# Designing a minibinder for a Rhodobacterales carrier domain

The binder covers a patch of helices and loops on a carrier domain-containing protein from Rhodobacterales, where acidic side chains flank a hydrophobic stretch. It is a 93-residue minibinder that faces this surface mainly with its β-strands. Every structure and binding effect here is inferred by computation, not observed.

Target sequence: MSNNSSPTQKLENELLDIVADETMVERALLKPDARLEDLDIASADFVLVLLAIEEKYGIYIPVDNEISTIETVQDLLTLATQKIAEEKTE

Starting binder: SFIRRYRYRLSPELAIRLVRLLARESGARELEMRFRRGRLRAVLFTPDGRVFRMVFKFEGDEADVRLSAGEEDLEEFARLFRREVEEVLRRLQ

Folding the sequences together gives this model.
């Protein structure tokens, strides 16, 4: 089996590009430990960011406990990458 | 499946009206909607906690529409969507 690079870093960069595009937050401010609240990303913006991610990757991110625990950029990246990986395995 | 795809003759203005109609007909408590870069993205939150999501990608006078919802809710959402969009389009003819 070839273990070609589809590195997590590349996917995370793509996700951050989506976030910046949808929220108009400068890309450089989207550091892993940055809180979404501190970046002025309102709940309405966050929902639309998730929709953009869902559209691009053909996935669905349920609105439930997992969404309520997202406070930082890293939390969002972790959830999104997890959902994308789940689509591939199931 | 969590996704349904359609293509309809919809301008951005007509799609916005359709989304507002869907919000009313679904009894949505909250509607979030944004038009950017040739796409209308909308999310409906119903009183019973379901979330209905739509993306309209406009190409000329037509739009590709992507609906998404929880697997057990998608069929209901798709039926509502098809009913309302077809009624809207029928009235224009």
């Amino acid at each position: 089996m070839s273990n070609n690079s589809s590195p997590t870093q590349k996917l995370e960069n793509e996700l951050l590009d989506i976030v910046a595009d949808e929220t108009m937050v400068e890309r450089a401010l989207l550091k892993p430990d940055a809180r979404l609240e501190d970046l002025d990303i309102a709940s309405a913006d966050f929902v639309l960011v998730l929709l953009a991610i869902e559209e691009k990757y053909g996935i669905y991110i349920p609105v439930d406990n997992e969404i309520s625990t997202i406070e930082t950029v890293q939390d969002l990246l972790t959830l999104a990458t997890q959902k994308i990986a789940e689509e591939k395995t199931e | 499946s969590f996704i349904r795809r359609y293509r309809y003759r919809l301008s951005p203005e007509l799609a916005i009206r359709l989304v507002r109609l869907l919000a009313r007909e679904s009894g949505a408590r909250e509607l979030e909607m944004r038009f950017r870069r040739g796409r209308l993205r909308a999310v409906l939150f119903t009183p019973d906690g379901r979330v209905f999501r739509m993306v309209f990608k406009f190409e000329g006078d037509e739009a590709d529409v992507r609906l998404s919802a929880g697997e057990e809710d998608l069929e209901e959402f798709a039926r509502l969507f098809r009913r309302e969009v077809e009624e809207v389009l029928r009235r224009l003819q």

Each candidate adds mutations to the baseline, the best binder so far, and is compared with it.

## Candidate 1

What do R53K and R66M do to affinity for the target?

Prediction: They raise it greatly, and both enter the baseline.

On strand 4, Lys53 keeps arginine's salt bridge to target Glu54, hydrogen bond to the Ile61 backbone and packing against Leu51, but leaves Tyr60. On strand 5, Met66 gives up hydrogen bonds to the target's Glu54 and Ile59 backbones while still resting against Glu55. These contacts do not explain the gain, and neither mutation can be credited alone.

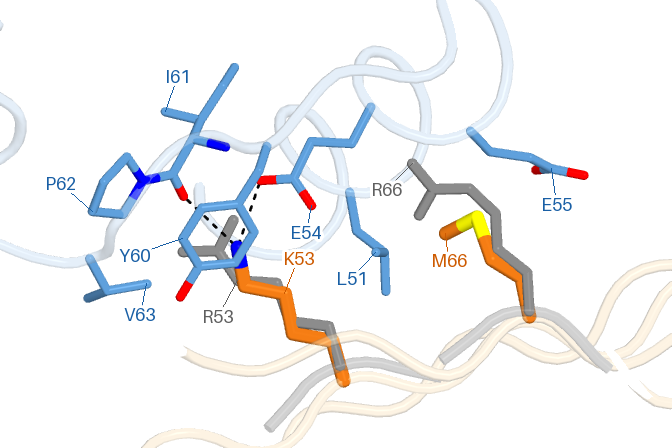
R53K and R66M near Leu51, Glu54, Glu55 and Ile61, with old side chains gray, new ones orange and target residues blue. Throughout, dashed lines are the polar contacts of just the one model drawn; the description keeps to bonds found in a majority of the models.

## Candidate 2

Do R39E and A69F make the binder bind better?

Prediction: No, it binds far worse.

No reliable bound arrangement emerges. Arg39, on strand 3, forms a salt bridge with target Glu55, so glutamate there plausibly turns attraction into repulsion. Enlarging loop residue Ala69, which only grazes target Tyr60, may also contribute.

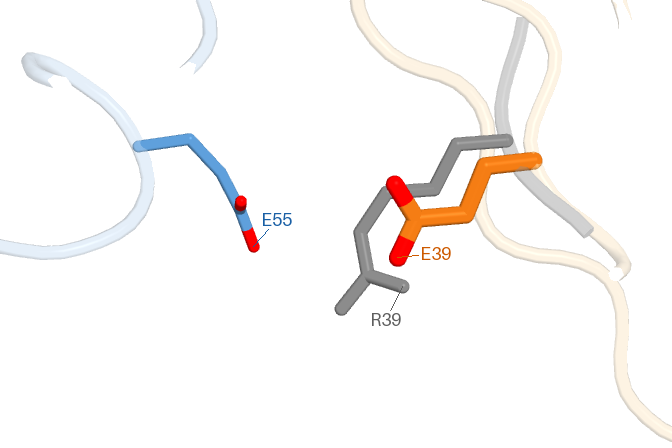
R39E beside target Glu55.

## Candidate 3

Does the variant with R36Y and V55Y bind less well than the baseline?

Prediction: Yes, much less well.

On strand 2, Tyr36 touches target Asp21 but lacks arginine's salt bridge and backbone hydrogen bond to it, and loses Met24. On strand 4, Tyr55 keeps valine's packing against target Leu51 and Glu55 and adds a hydrogen bond to Glu54, which apparently cannot compensate.

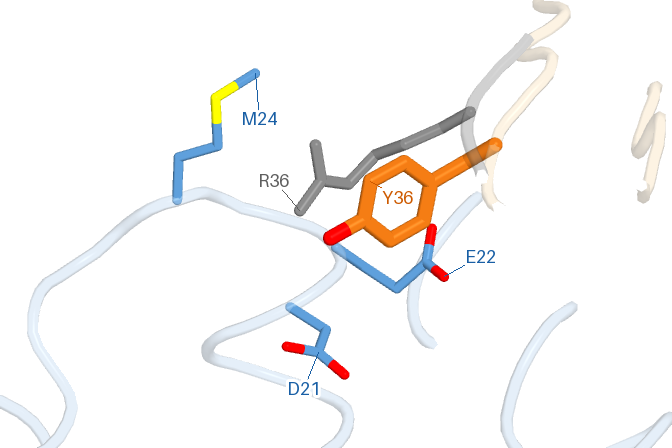
R36Y with target Asp21, Glu22 and Met24.

## Candidate 4

Would R37D and K53R hurt how the binder sticks?

Prediction: Yes, badly.

The model cannot place this binder with confidence. Arg53 was compatible with docking in the starting design, so suspicion falls on loop position 37, where aspartate replaces an arginine paired with the target's equally acidic Asp21.

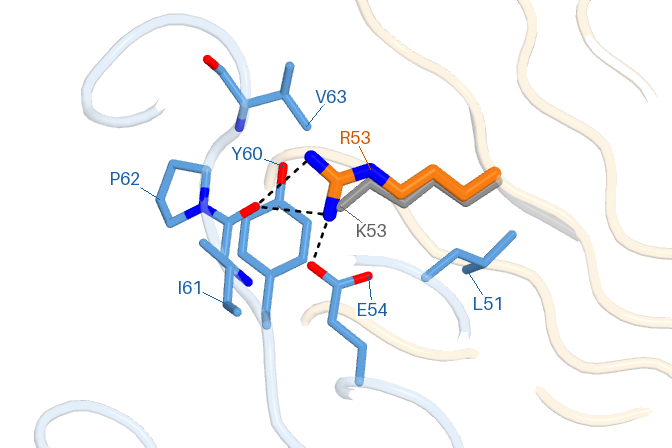
K53R near target Leu51, Glu54, Tyr60 and Ile61.

## Candidate 5

Would you expect R36W and A69E to destabilise the complex?

Prediction: Yes, severely.

The docking becomes uncertain. Tryptophan cannot reproduce Arg36's salt bridge to target Asp21, and Glu69 adds negative charge facing an acidic partner. Either could be responsible.

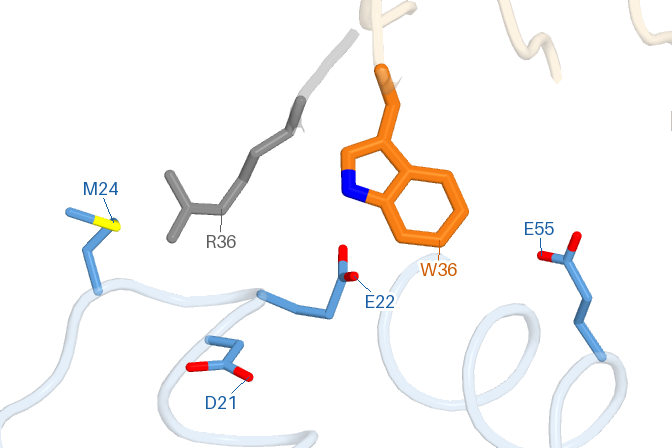
R36W with target Asp21, Glu22 and Met24.

## Candidate 6

Should we prioritize V43I and G70D when choosing binders to make?

Prediction: No, binding falls.

On strand 3, Ile43 extends valine's contact with target Val47 to Leu48 and Leu51. Loop residue Asp70 keeps glycine's backbone hydrogen bond to target Tyr60 and adds another. However, binder Phe45 loses its hold on Val47, so the larger Ile43 may be displacing a useful neighbour.

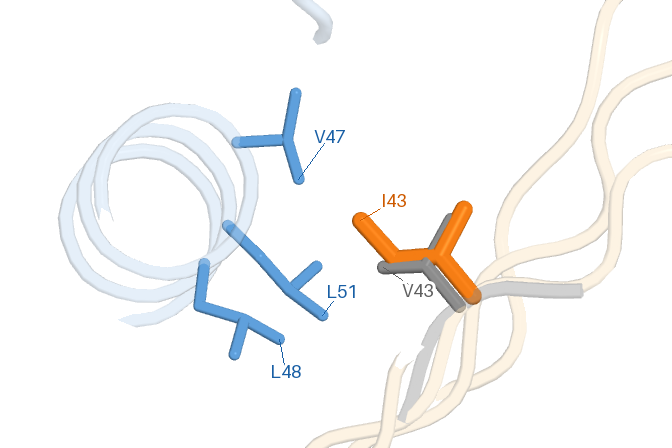
V43I against target Val47, Leu48 and Leu51.

## Candidate 7

What does F45L do to affinity?

Prediction: It lowers it sharply.

This single mutation on strand 3 leaves no dependable model of the complex. Phe45 lies against target Val47. Leucine is also hydrophobic, so the ring's reach or flat shape probably matters.

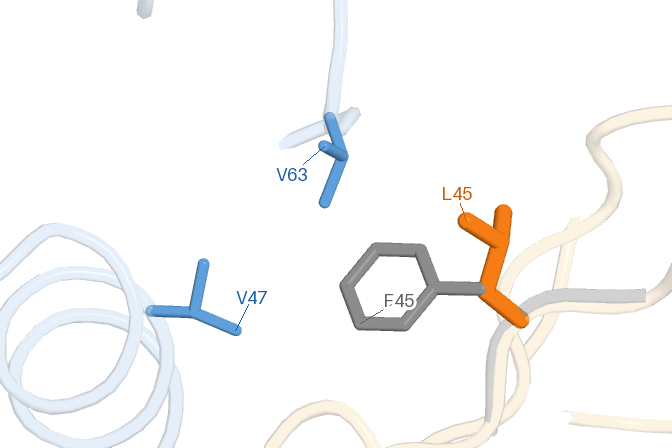
F45L laid onto the baseline's pose, near target Val47 and Val63.

## Candidate 8

Do R39L and V43K improve binding?

Prediction: No, they weaken it greatly.

Again the binder finds no convincing position. Leu39 cannot form arginine's salt bridge to target Glu55, while Lys43 puts a charge where valine meets the nonpolar target Val47. Both are plausible penalties.

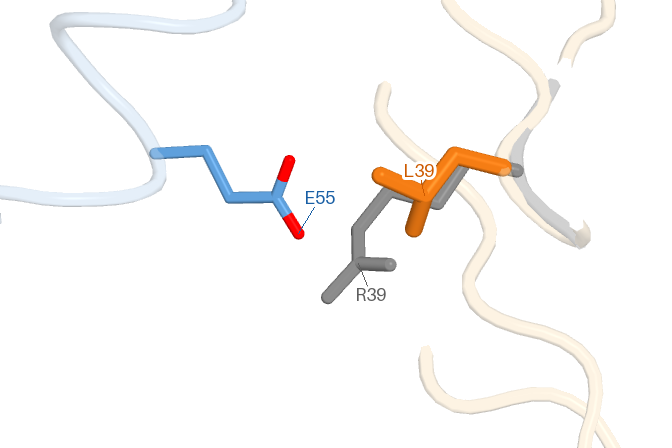
R39L laid onto the baseline's pose, beside target Glu55.

## Candidate 9

Does the variant with R41W and A42E bind less well?

Prediction: Yes, far less well.

Its placement on the target is unresolved. On strand 3, Arg41 bridges target Glu22 and Glu55 while packing against Leu51 and Ala52, and tryptophan cannot supply that charge. Ala42 only brushes target Leu48 and Leu51, so glutamate there might instead disturb the binder's fold.

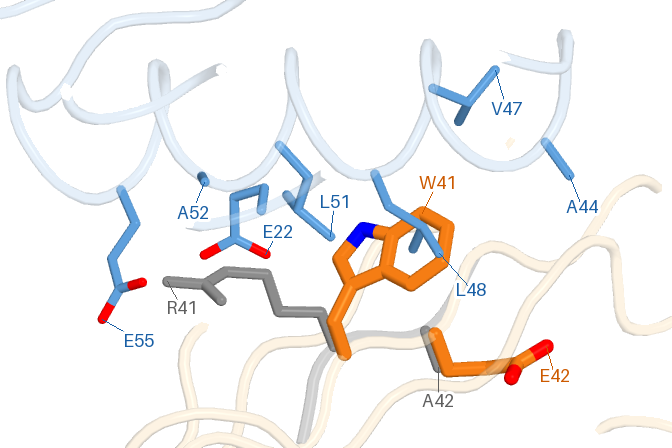
R41W and A42E laid onto the baseline's pose, near target Glu22, Leu48, Leu51 and Glu55.

## Candidate 10

Would R36E and A69M hurt binding?

Prediction: Yes, they would.

Glu36 loses arginine's bonds to target Asp21 and sits near the like-charged Glu22, a likely source of repulsion. Met69, like alanine, hardly reaches target Tyr60. New contacts from binder Met66 and Ser68 to target Glu54 seem insufficient to offset the loss.

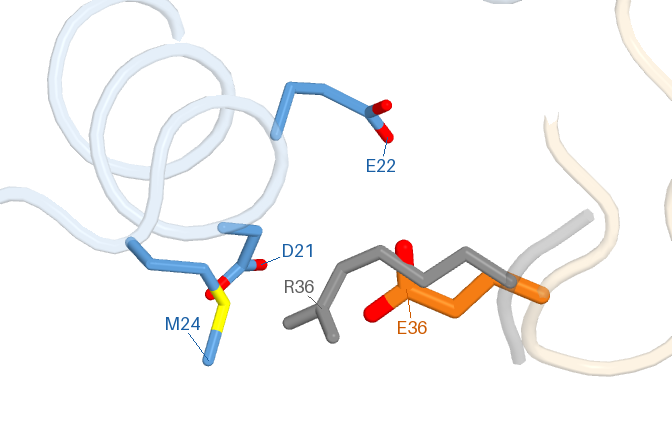
R36E with target Asp21, Glu22 and Met24.

## Candidate 11

Would you expect R36F and A69L to destabilise the complex?

Prediction: Yes, greatly.

No trustworthy docking is found. Phe36 is the third aromatic replacement to remove the charge facing target Asp21, which suggests a shared cause, although Leu69, near target Tyr60, could contribute.

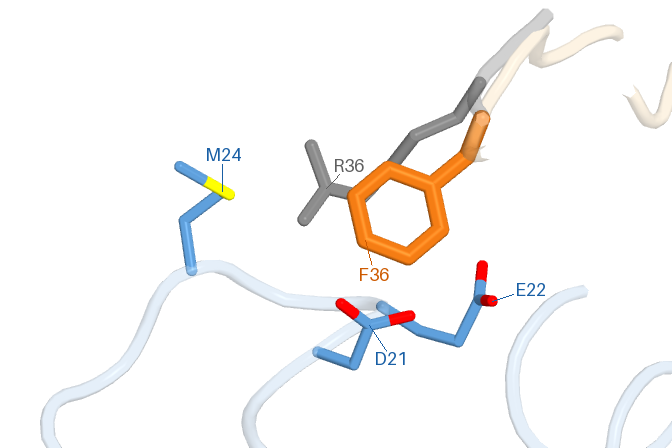
R36F laid onto the baseline's pose, near target Asp21, Glu22 and Met24.

## Candidate 12

Should we prioritize S68M?

Prediction: Yes, binding rises, and Met68 joins the baseline.

On strand 5, serine scarcely reaches target Glu54 and Tyr60, whereas methionine packs against both. Its long, flexible, nonpolar side chain probably fills spare room beside the tyrosine ring. Here the gain belongs to a single mutation.

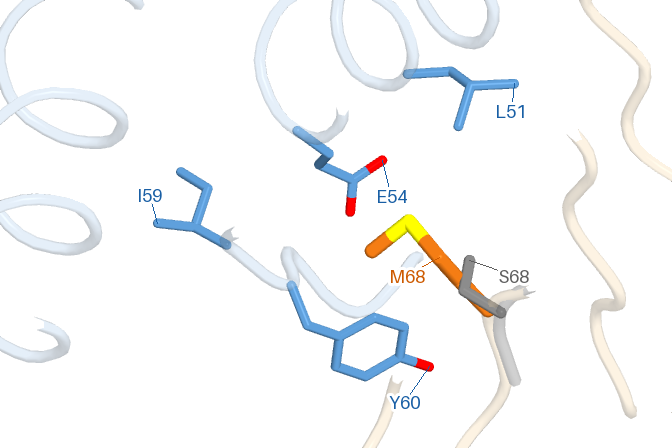
S68M near target Glu54 and Tyr60.

## Candidate 13

What do E32A and K53F do to affinity?

Prediction: They lower it substantially.

On strand 2, Ala32 keeps glutamate's contact with target Ala44 and adds Leu48. Phe53 packs against target Leu51, Glu54 and Tyr60, but forfeits lysine's salt bridge to Glu54 and hydrogen bond to the Ile61 backbone. Those polar losses are the likelier cause.

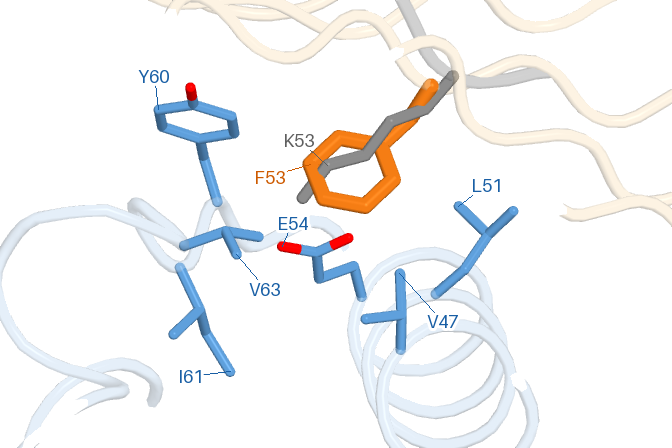
K53F near target Leu51, Glu54, Tyr60 and Ile61.

## Candidate 14

Do R36K and V51L make the binder bind better?

Prediction: No, it binds worse.

Lys36 retains the hydrogen bond to the backbone of target Asp21, but loses the salt bridge and packing. On strand 4, Leu51 touches target Val63 just as valine does. Position 36 may therefore need arginine's reach and geometry as well as its charge.

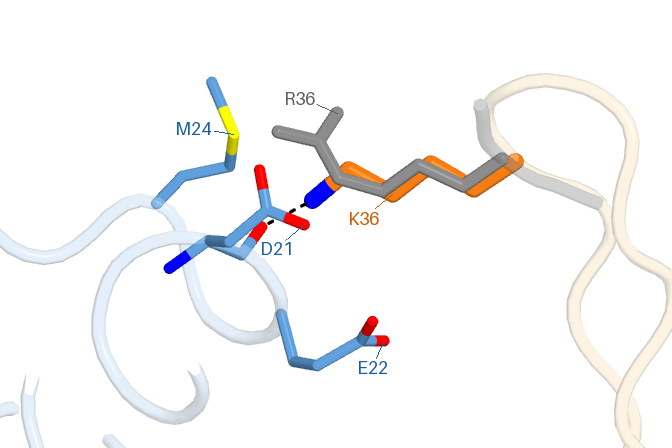
R36K with target Asp21, Glu22 and Met24.

## Candidate 15

Does the variant with I3M and E32V bind less well than the baseline?

Prediction: No, it binds better, and both mutations are carried forward.

Val32 touches target Leu48 as well as Ala44, and removes a negative charge facing an acidic protein. On strand 1, Met3 gives up isoleucine's contact with target Gly58, while binder Phe2 gains Gly58 and Ile59. Either change could help. Ala32 made the same contacts as Val32, so K53F may have masked a benefit in candidate 13.

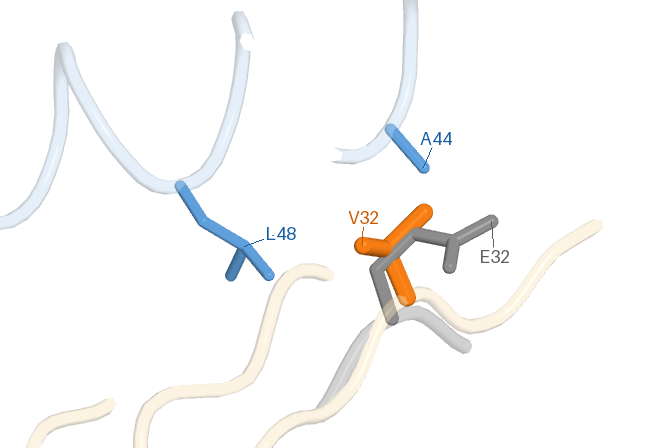
E32V against target Ala44 and Leu48.

## Candidate 16

Would I16Q and G70E hurt how the binder sticks?

Prediction: No, there is likely no real effect, so the baseline stays.

Position 16, on the binder's first helix, has no lasting target contact as either residue. Glu70 preserves the backbone hydrogen bond to target Tyr60 and adds packing against it, and binder Met3 now touches target Gly58, without evident benefit.

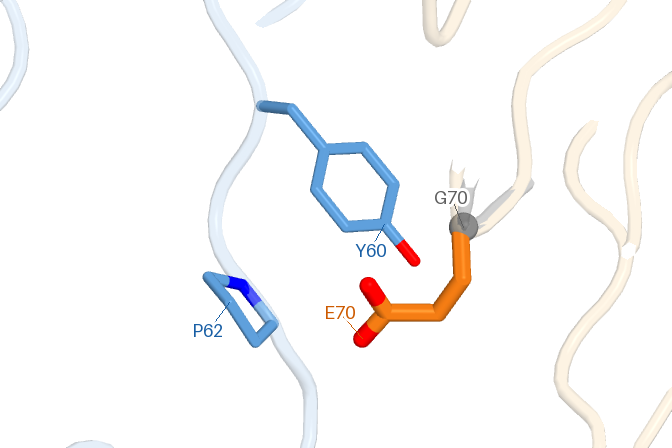
G70E near target Tyr60 and Pro62.

## What this target wants from a binder

The best design is candidate 15, which carries I3M, E32V, R53K, R66M and S68M. It has a confidently modelled interface and is predicted to bind far better than the starting design.

Final binder: SFMRRYRYRLSPELAIRLVRLLARESGARELVMRFRRGRLRAVLFTPDGRVFKMVFKFEGDEADVMLMAGEEDLEEFARLFRREVEEVLRRLQ

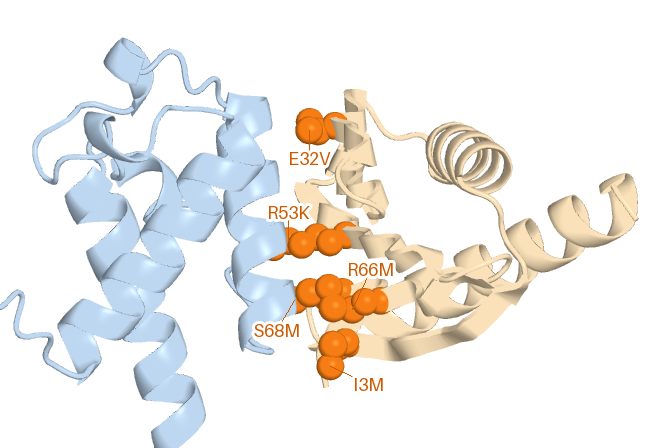
The final complex, with the target pale blue, the binder pale orange and side chains that differ from the start as orange spheres.

The predictions favor positive side chains facing the target's acids. Binder Arg36 and Arg37 pair with Asp21, Arg39 with Glu55, Arg41 with Glu22 and Glu55, and Lys53 with Glu54. Arg34, never varied, pairs with Asp45.

They also favor well-fitted nonpolar side chains. Binder Val32 meets target Ala44 and Leu48, Val43 and Phe45 cover Val47, Val51 meets Val63, and Val55 lies against Leu51. Further along, binder Met66 rests on target Glu55, Met68 and Phe2 pack against Tyr60, and the backbone of position 70 hydrogen-bonds to that tyrosine.

The predictions disfavor acidic or hydrophobic replacements for the salt-bridging residues, lysine at position 36 or 43, and leucine at 45. Extra contacts alone do not ensure a gain. Because most mutations came in pairs, the firmest single-residue lessons are to keep Phe45 and to choose methionine over serine at 68.